# Reading a nanobody interface with a bacterial DUF1653 protein

The target, a bacterial DUF1653 domain-containing protein: MSDLITPGKYMHYKGNVYEVLGTAKHSETEEDLVLYFPAKTPGQLWVRPLAMFLEYIELNGEKTQRFKKIQ

The starting nanobody: QVQLQESGGGLVQAGGSLRLSCAVSGSISRIDVGGWYRQAPGKQREFVASIWSSGKIYYRDSVKGRFTISRDNAKNTVYLQMNSLKPEDTAVYYCNAVEIPFDGGVRADMYWGQGTQVTVSS

A model of the two together, with the target as the first chain:
């Protein structure tokens, strides 16, 4: 589970590229969170629940990863 | 205010070694993630290595076995030992530090250094 997300560049299905640092655990809910930032503007850190980061979406009838590692 | 000061860059022949240091000072209580990124002219900044307070260490595949990241918590400093350097390692190297607040876990502060030039000649 903790090795599902490794550092590197990930592309959102809309085309934007993000740098991912890895995951951290929310201390109260114990939910795993992905830490990442926009590759073009490195200065603001974002978080997103791991499950939502890994989910698939339907795009033109095709199942596509919301975020796909590209480097 | 938090300041990251890189040092140790320079010009080196292929096959040589350099050790980068990143001293973190100011209003930061700890480094939860310390890392190195690099950027060559005309390219996007890319991940090189990171070291987490949990003990997790990550490397970009192209530097595994050649680079070693480490940290000294007493000095609030992150290091990158670069061995067997190649011309493709030429870039500005940026230190990155992340502080994840204790309890409540969804806030994180991220800081960058100004960069240090590494040039590897053939």
């Amino acid at each position: 589970m903790s090795d599902l997300i490794t550092p590197g560049k990930y592309m959102h299905y809309k085309g934007n590229v993000y740098e991912v640092l890895g995951t951290a655990k929310h201390s109260e809910t114990e939910e795993d969170l992905v830490l990442y930032f926009p590759a073009k503007t490195p200065g603001q850190l974002w978080v997103r629940p791991l499950a939502m980061f890994l989910e698939y979406i339907e795009l033109n009838g095709e199942k596509t990863q919301r975020f796909k590692k590209i480097q | 205010q938090v300041q990251l000061q890189e040092s140790g860059g320079g010009l080196v022949q292929a096959g040589g070694s350099l050790r980068l240091s990143c001293a973190v000072s100011g209003s930061i209580s700890r480094i939860d993630v310390g890392g190195w990124y690099r950027q060559a002219p005309g390219k996007q900044r890319e991940f090189v290595a990171s070291i987490w307070s949990s003990g997790k260490i990550y490397y970009r595949d192209s530097v595994k076995g050649r680079f070693t990241i480490s940290r000294d918590n007493a000095k609030n400093t992150v290091y990158l030992q670069m061995n067997s350097l190649k011309p493709e390692d030429t870039a500005v190297y940026y230190c990155n530090a992340v502080e994840i607040p204790f309890d409540g876990g969804v806030r994180a502060d991220m800081y960058w250094g100004q960069g240090t030039q590494v040039t590897v000649s053939s």

The site spans target strands bearing Leu21, His26, Leu35 and Phe37, and loops bearing Pro7 and Leu45. The binder meets it with CDR2, CDR3 and framework residues. Numbering is sequential along each chain, with no antibody scheme.

Every structure and outcome here comes from computation, with no laboratory measurement. Each step makes swaps in the running best and is compared with it.

## Step 1: D103T and G104P

What follows from these neighbouring CDR3 swaps?

Result: The pair is predicted to be tolerated, without gain, and is not kept. Binder Pro104 rests against target Glu28, whereas glycine grazed His26 and Ser27. Thr103 loses aspartate's faint contact with target Ser27.

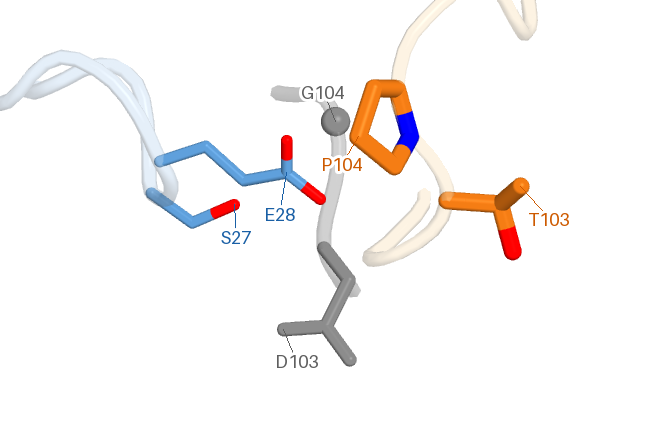
G104P and D103T near target Ser27 and Glu28, with old side chains gray, new ones orange and target residues blue. The close-ups each come from a single predicted structure, whose polar contacts are dashed; the text goes by what most predictions agree on, which may be fewer bonds.

## Step 2: G105L

Does a larger side chain matter at this CDR3 position?

Result: The modelled interface is about as good, so the running best stands. Glycine made no steady contact, and leucine only brushes target His26.

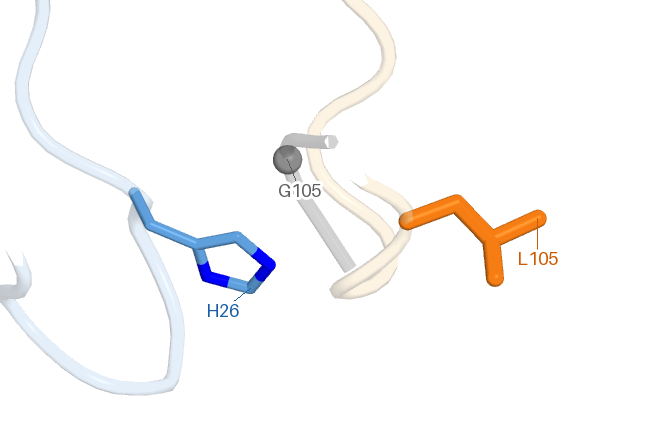
G105L beside target His26, with the old binder laid onto the new pose.

## Step 3: Y58S

How does serine fare in place of this CDR2 tyrosine?

Result: The variant is predicted to bind worse and is dropped. Binder Tyr58 lies against target Pro7, while the serine variant cannot be placed reliably. Aromatic rings pair well with proline, and serine is probably too small to substitute.

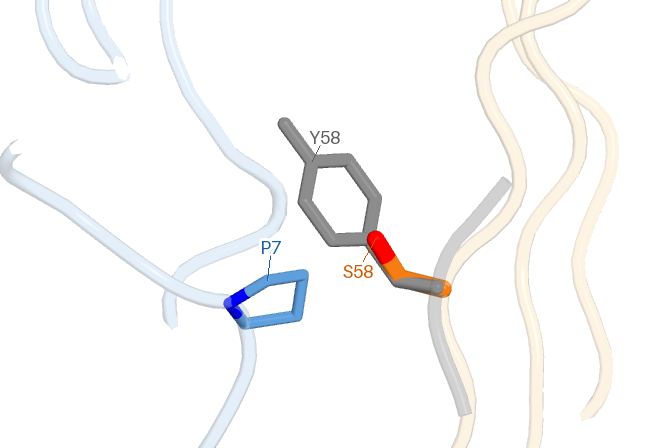
Y58S beside target Pro7.

## Step 4: W52Q

What does glutamine do at this CDR2 position?

Result: The modelled interface deteriorates, and tryptophan stays. Binder Trp52 covers target Leu21, Gly22 and Thr23, but glutamine yields no dependable arrangement. A flexible amide plausibly cannot replace a broad ring over a glycine-containing strand.

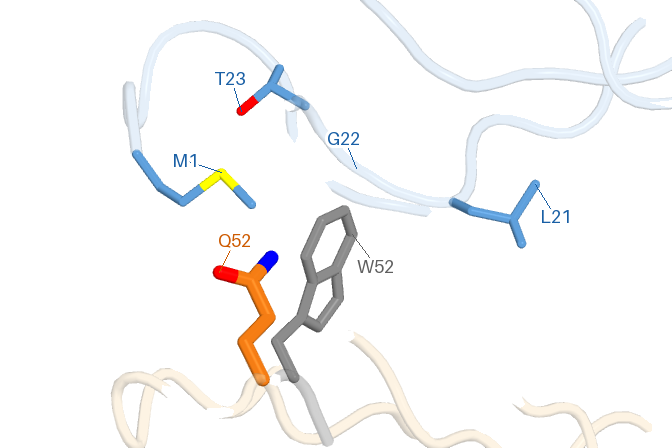
W52Q with target Met1, Leu21, Gly22 and Thr23.

## Step 5: P101T and V106P

What happens when CDR3 loses one proline and gains another?

Result: This design is predicted to bind better and becomes the running best. Binder Pro106 keeps valine's contact with target His26 and adds Leu33, while neither residue at 101 steadily touches the target. The added nonpolar contact may help, though the swaps are not separated.

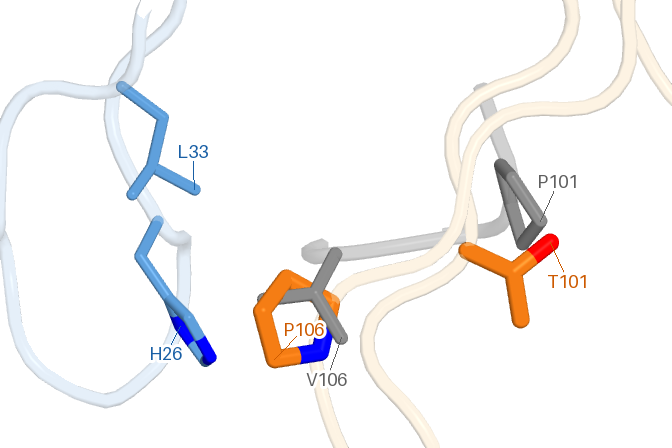
V106P and P101T with target His26 and Leu33.

## Step 6: M110I

How does a branched side chain compare with methionine in CDR3?

Result: The swap is predicted to be advantageous and is kept. Binder Ile110 retains target Phe37, Gly43 and Leu45 but gives up Gln44. With no new partner, the gain may reflect a stiffer side chain fitting this nonpolar patch.

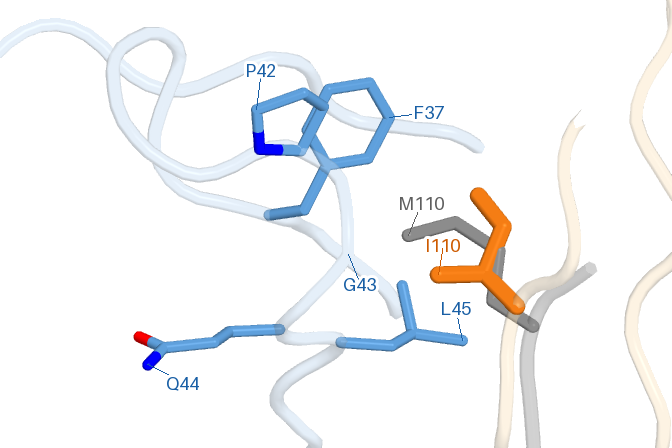
M110I with target Phe37, Gly43, Gln44 and Leu45.

## Step 7: W52L

Can leucine stand in for the CDR2 tryptophan?

Result: The swap is predicted to be severely damaging and is discarded. Binder Trp52 now spans target Leu21 through Ala24, whereas the leucine variant has no trustworthy placement. Hydrophobicity alone seems insufficient.

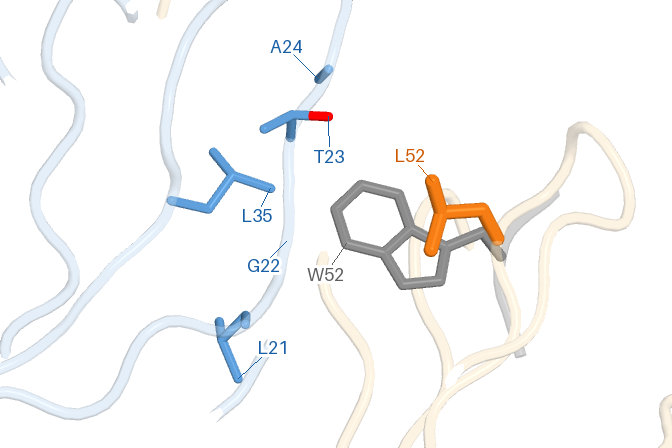
W52L with target Leu21 through Ala24 and Leu35.

## Step 8: F102N

What comes of a small polar residue at this CDR3 position?

Result: The modelled interface deteriorates sharply, so phenylalanine remains. Binder Phe102 sits against target His26 and Ser27, and with asparagine the complex becomes uncertain. Losing a ring beside the histidine is a likely cause.

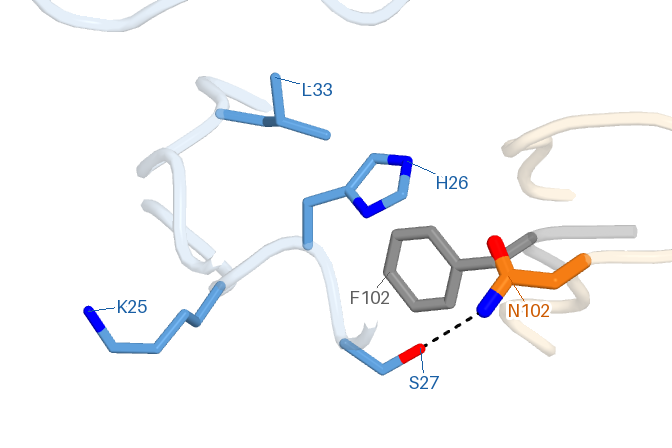
F102N with target Lys25, His26, Ser27 and Leu33.

## Step 9: W52F

How does a different aromatic residue fare in CDR2?

Result: The variant is predicted to bind much worse and is set aside. Binder Phe52 keeps target Leu21 and Gly22 and reaches Leu35, but loses Thr23 and Ala24. A single ring apparently covers too little of the strand.

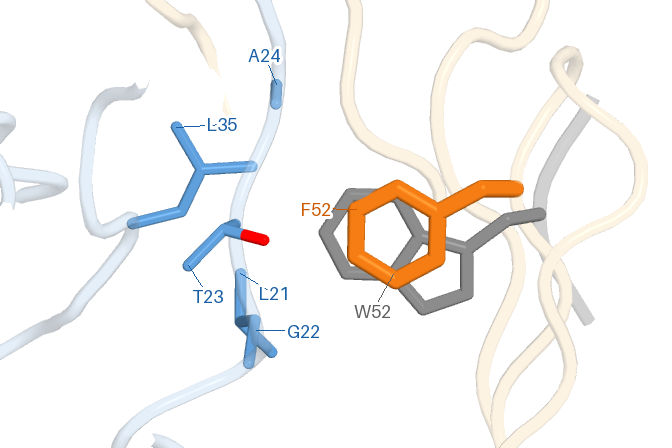
W52F with target Leu21 through Ala24 and Leu35.

## Step 10: D103T

What does this CDR3 swap do alone?

Result: The modelled interface improves, giving a new running best. Neither aspartate nor threonine steadily touches the target, so contacts do not explain it. Step 1 differed in both its background and the accompanying G104P.

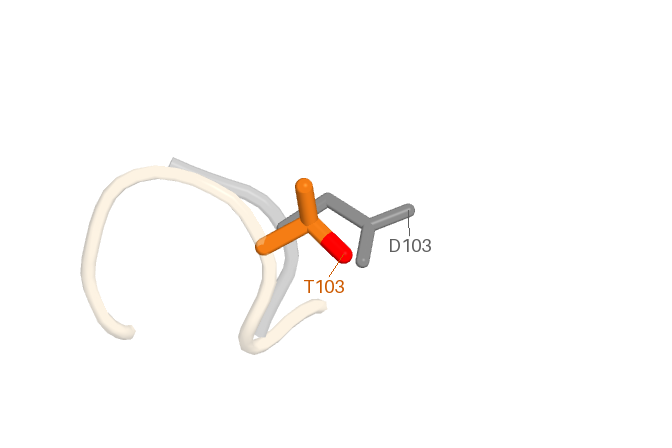
D103T, with no target residue close enough to draw.

## Step 11: I100L, P106I and D109E

How do these CDR3 swaps act together?

Result: The combination is predicted to bind better and is carried forward. Binder Ile106 adds target Val47 to proline's partners, His26 and Leu33. Leu100 keeps the contact with target Leu35, and Glu109, like aspartate, skims Leu45. Wider nonpolar coverage may help, but no swap can be credited individually.

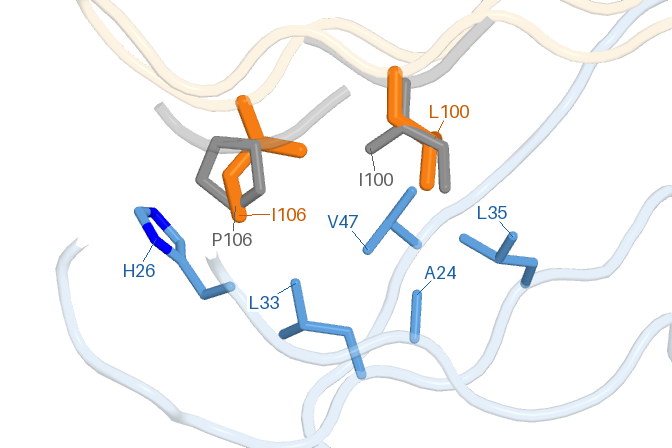
P106I and I100L with target His26, Leu33, Leu35 and Val47.

## Step 12: V98D, T103S and I110V

What follows from one new charge and two shorter side chains in CDR3?

Result: The set is predicted to be highly damaging and is dropped, with no reliable complex to inspect. Beforehand, binder Val98 and Ile110 both meet target Leu45, and Thr103 only grazes Glu28. Charge beside that leucine and reduced bulk at 110 are both possible causes.

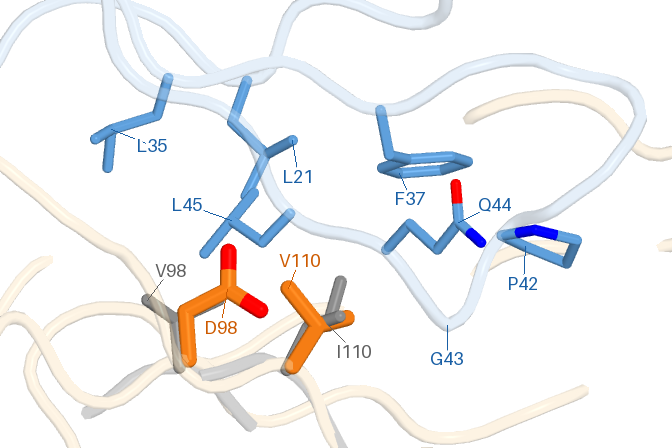
I110V and V98D near target Phe37 and Leu45, with the variant laid onto the earlier design's pose.

## Step 13: V33R and T103L

What do arginine in CDR1 and leucine in CDR3 bring?

Result: The modelled interface deteriorates, and neither is kept. Binder Arg33 presses against target Leu21, where valine lightly touched Leu21 and Leu35. Position 103 still grazes target Glu28. Binder Lys56 trades its hydrogen bond to the target Thr23 backbone for a salt bridge with Asp3. Charge near leucines may be unfavorable, though the cause is not isolated.

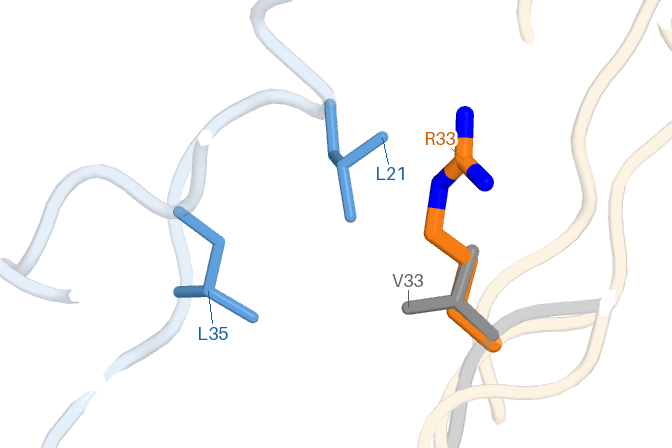
V33R with target Leu21 and Leu35.

## Step 14: W52R and K56T

How does CDR2 respond to this pair?

Result: The design is predicted to bind far worse and is discarded. Binder Arg52 hydrogen-bonds to the backbone of target Leu21 and Thr23, replacing tryptophan's packing across Leu21 through Ala24 and Leu35. Thr56 loses lysine's bond to Thr23, while binder Tyr37 gains target Leu21. The new contacts seemingly cannot offset the combined losses.

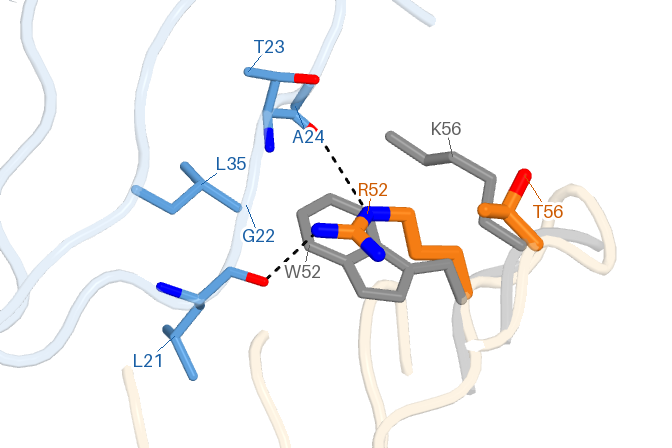
W52R and K56T with target Leu21 through Ala24 and Leu35.

## Step 15: E109Y

Does exchanging an acid for a ring matter here in CDR3?

Result: Tyrosine is predicted to be tolerated but no better, so glutamate stays. Both only skim target Leu45, suggesting a peripheral position.

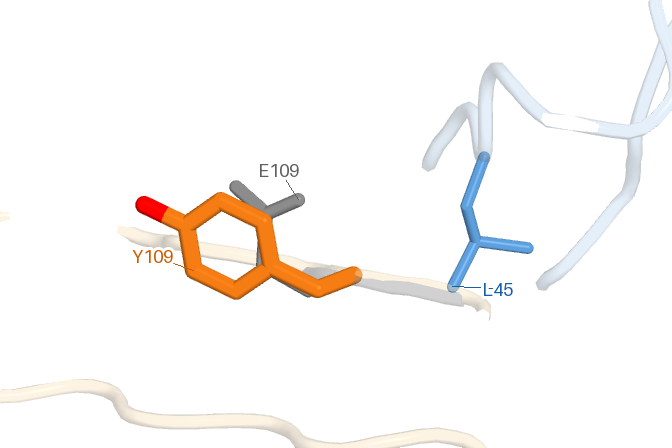
E109Y beside target Leu45.

## Step 16: W52Y

What does tyrosine offer in place of the CDR2 tryptophan?

Result: The variant is predicted to bind worse and is not kept. Binder Tyr52 hydrogen-bonds to the backbone of target Leu21 and Gly22 but loses tryptophan's broad packing. Again, surface coverage appears to outweigh added polar contacts.

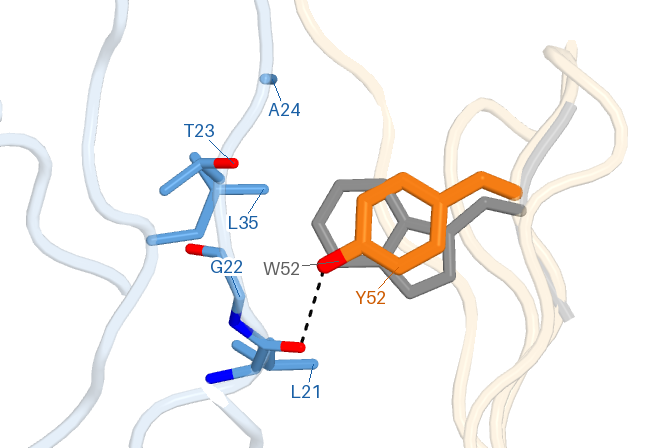
W52Y with target Leu21 through Ala24 and Leu35.

## Step 17: W52Y and F102I

What happens when that tyrosine comes with isoleucine in CDR3?

Result: The modelled interface deteriorates greatly, and the running best holds. Binder Tyr52 bonds to the target backbone from Leu21 to Thr23 but packs against only Gly22 and Thr23. Ile102 keeps target His26 and exchanges Leu33 for Ser27. The steeper fall than in step 16 suggests that losing Phe102 carries its own cost.

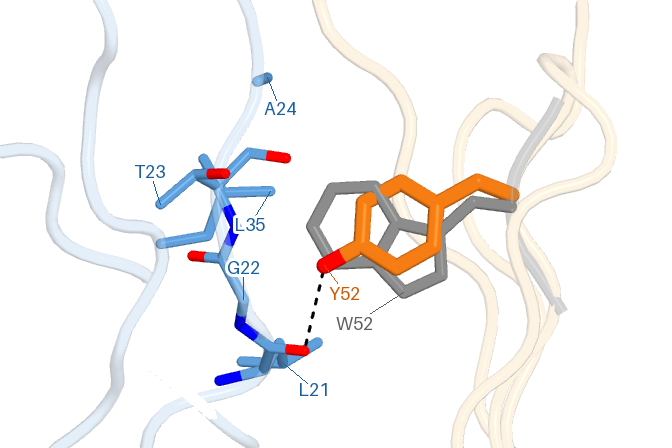
W52Y with target Leu21 through Ala24 and Leu35.

## Step 18: K56N, A108L and I110M

How do one CDR2 swap and two CDR3 swaps combine?

Result: Together they are predicted to be damaging and are dropped. Binder Asn56 loses the bond to target Thr23 and just brushes Met1. Leu108 extends alanine's Leu45 contact to target Trp46 and Val47, and Met110 exchanges Gly43 for Gln44. Elsewhere, binder Trp52 loses target Ala24, Tyr58 loses its hydrogen bond to Asp3, and Ile106 loses Leu33. Blame cannot be assigned, although step 6 also favors isoleucine at 110.

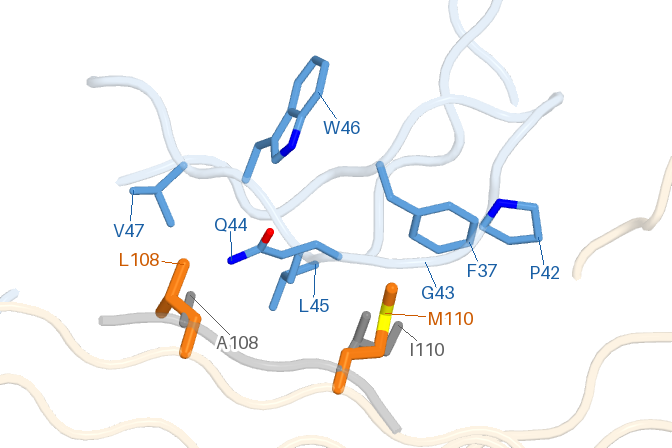
I110M and A108L with target Phe37 and Gly43 through Val47.

## The final design

The overall best comes from step 11: QVQLQESGGGLVQAGGSLRLSCAVSGSISRIDVGGWYRQAPGKQREFVASIWSSGKIYYRDSVKGRFTISRDNAKNTVYLQMNSLKPEDTAVYYCNAVELTFTGGIRAEIYWGQGTQVTVSS

Relative to the start it carries I100L, P101T, D103T, V106I, D109E and M110I, all in CDR3. It is predicted to bind far better, with a confidently modelled interface.

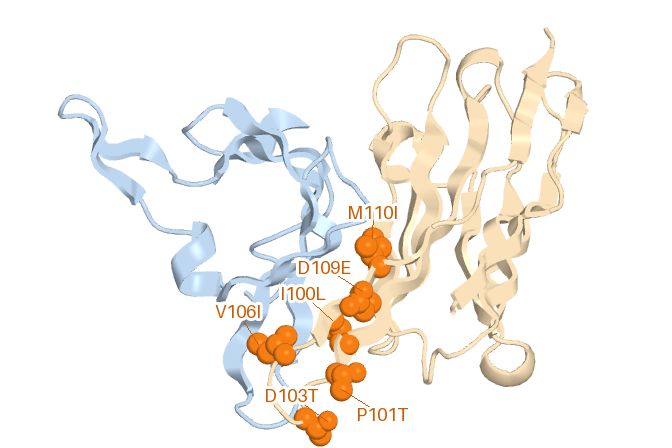
The final complex, with the target pale blue, the binder pale orange and side chains that differ from the start as orange spheres.

## What this target wants

The predictions favor broad, mostly nonpolar packing. In the binder's CDR2, that means tryptophan at 52 over target Leu21 through Ala24 and tyrosine at 58 against Pro7. Lys56 bonds to the target Thr23 backbone, though its contribution is never isolated.

In CDR3, they favor phenylalanine at 102 against target His26 and Leu33, and isoleucine at 110 against Phe37 and Leu45. Nonpolar residues at 98, 100, 106 and 108 cover target Leu33, Leu35, Leu45 and Val47. Threonine is preferred to aspartate at 103, while 105 and 109 appear permissive. Framework residues Tyr37, Gln44, Arg45, Phe47 and Trp112 also meet the target but are untested.

The predictions argue against replacing the rings at 52, 58 and 102, even for new hydrogen bonds, and, more tentatively, against placing charges beside the target's leucines at binder positions 33 and 98.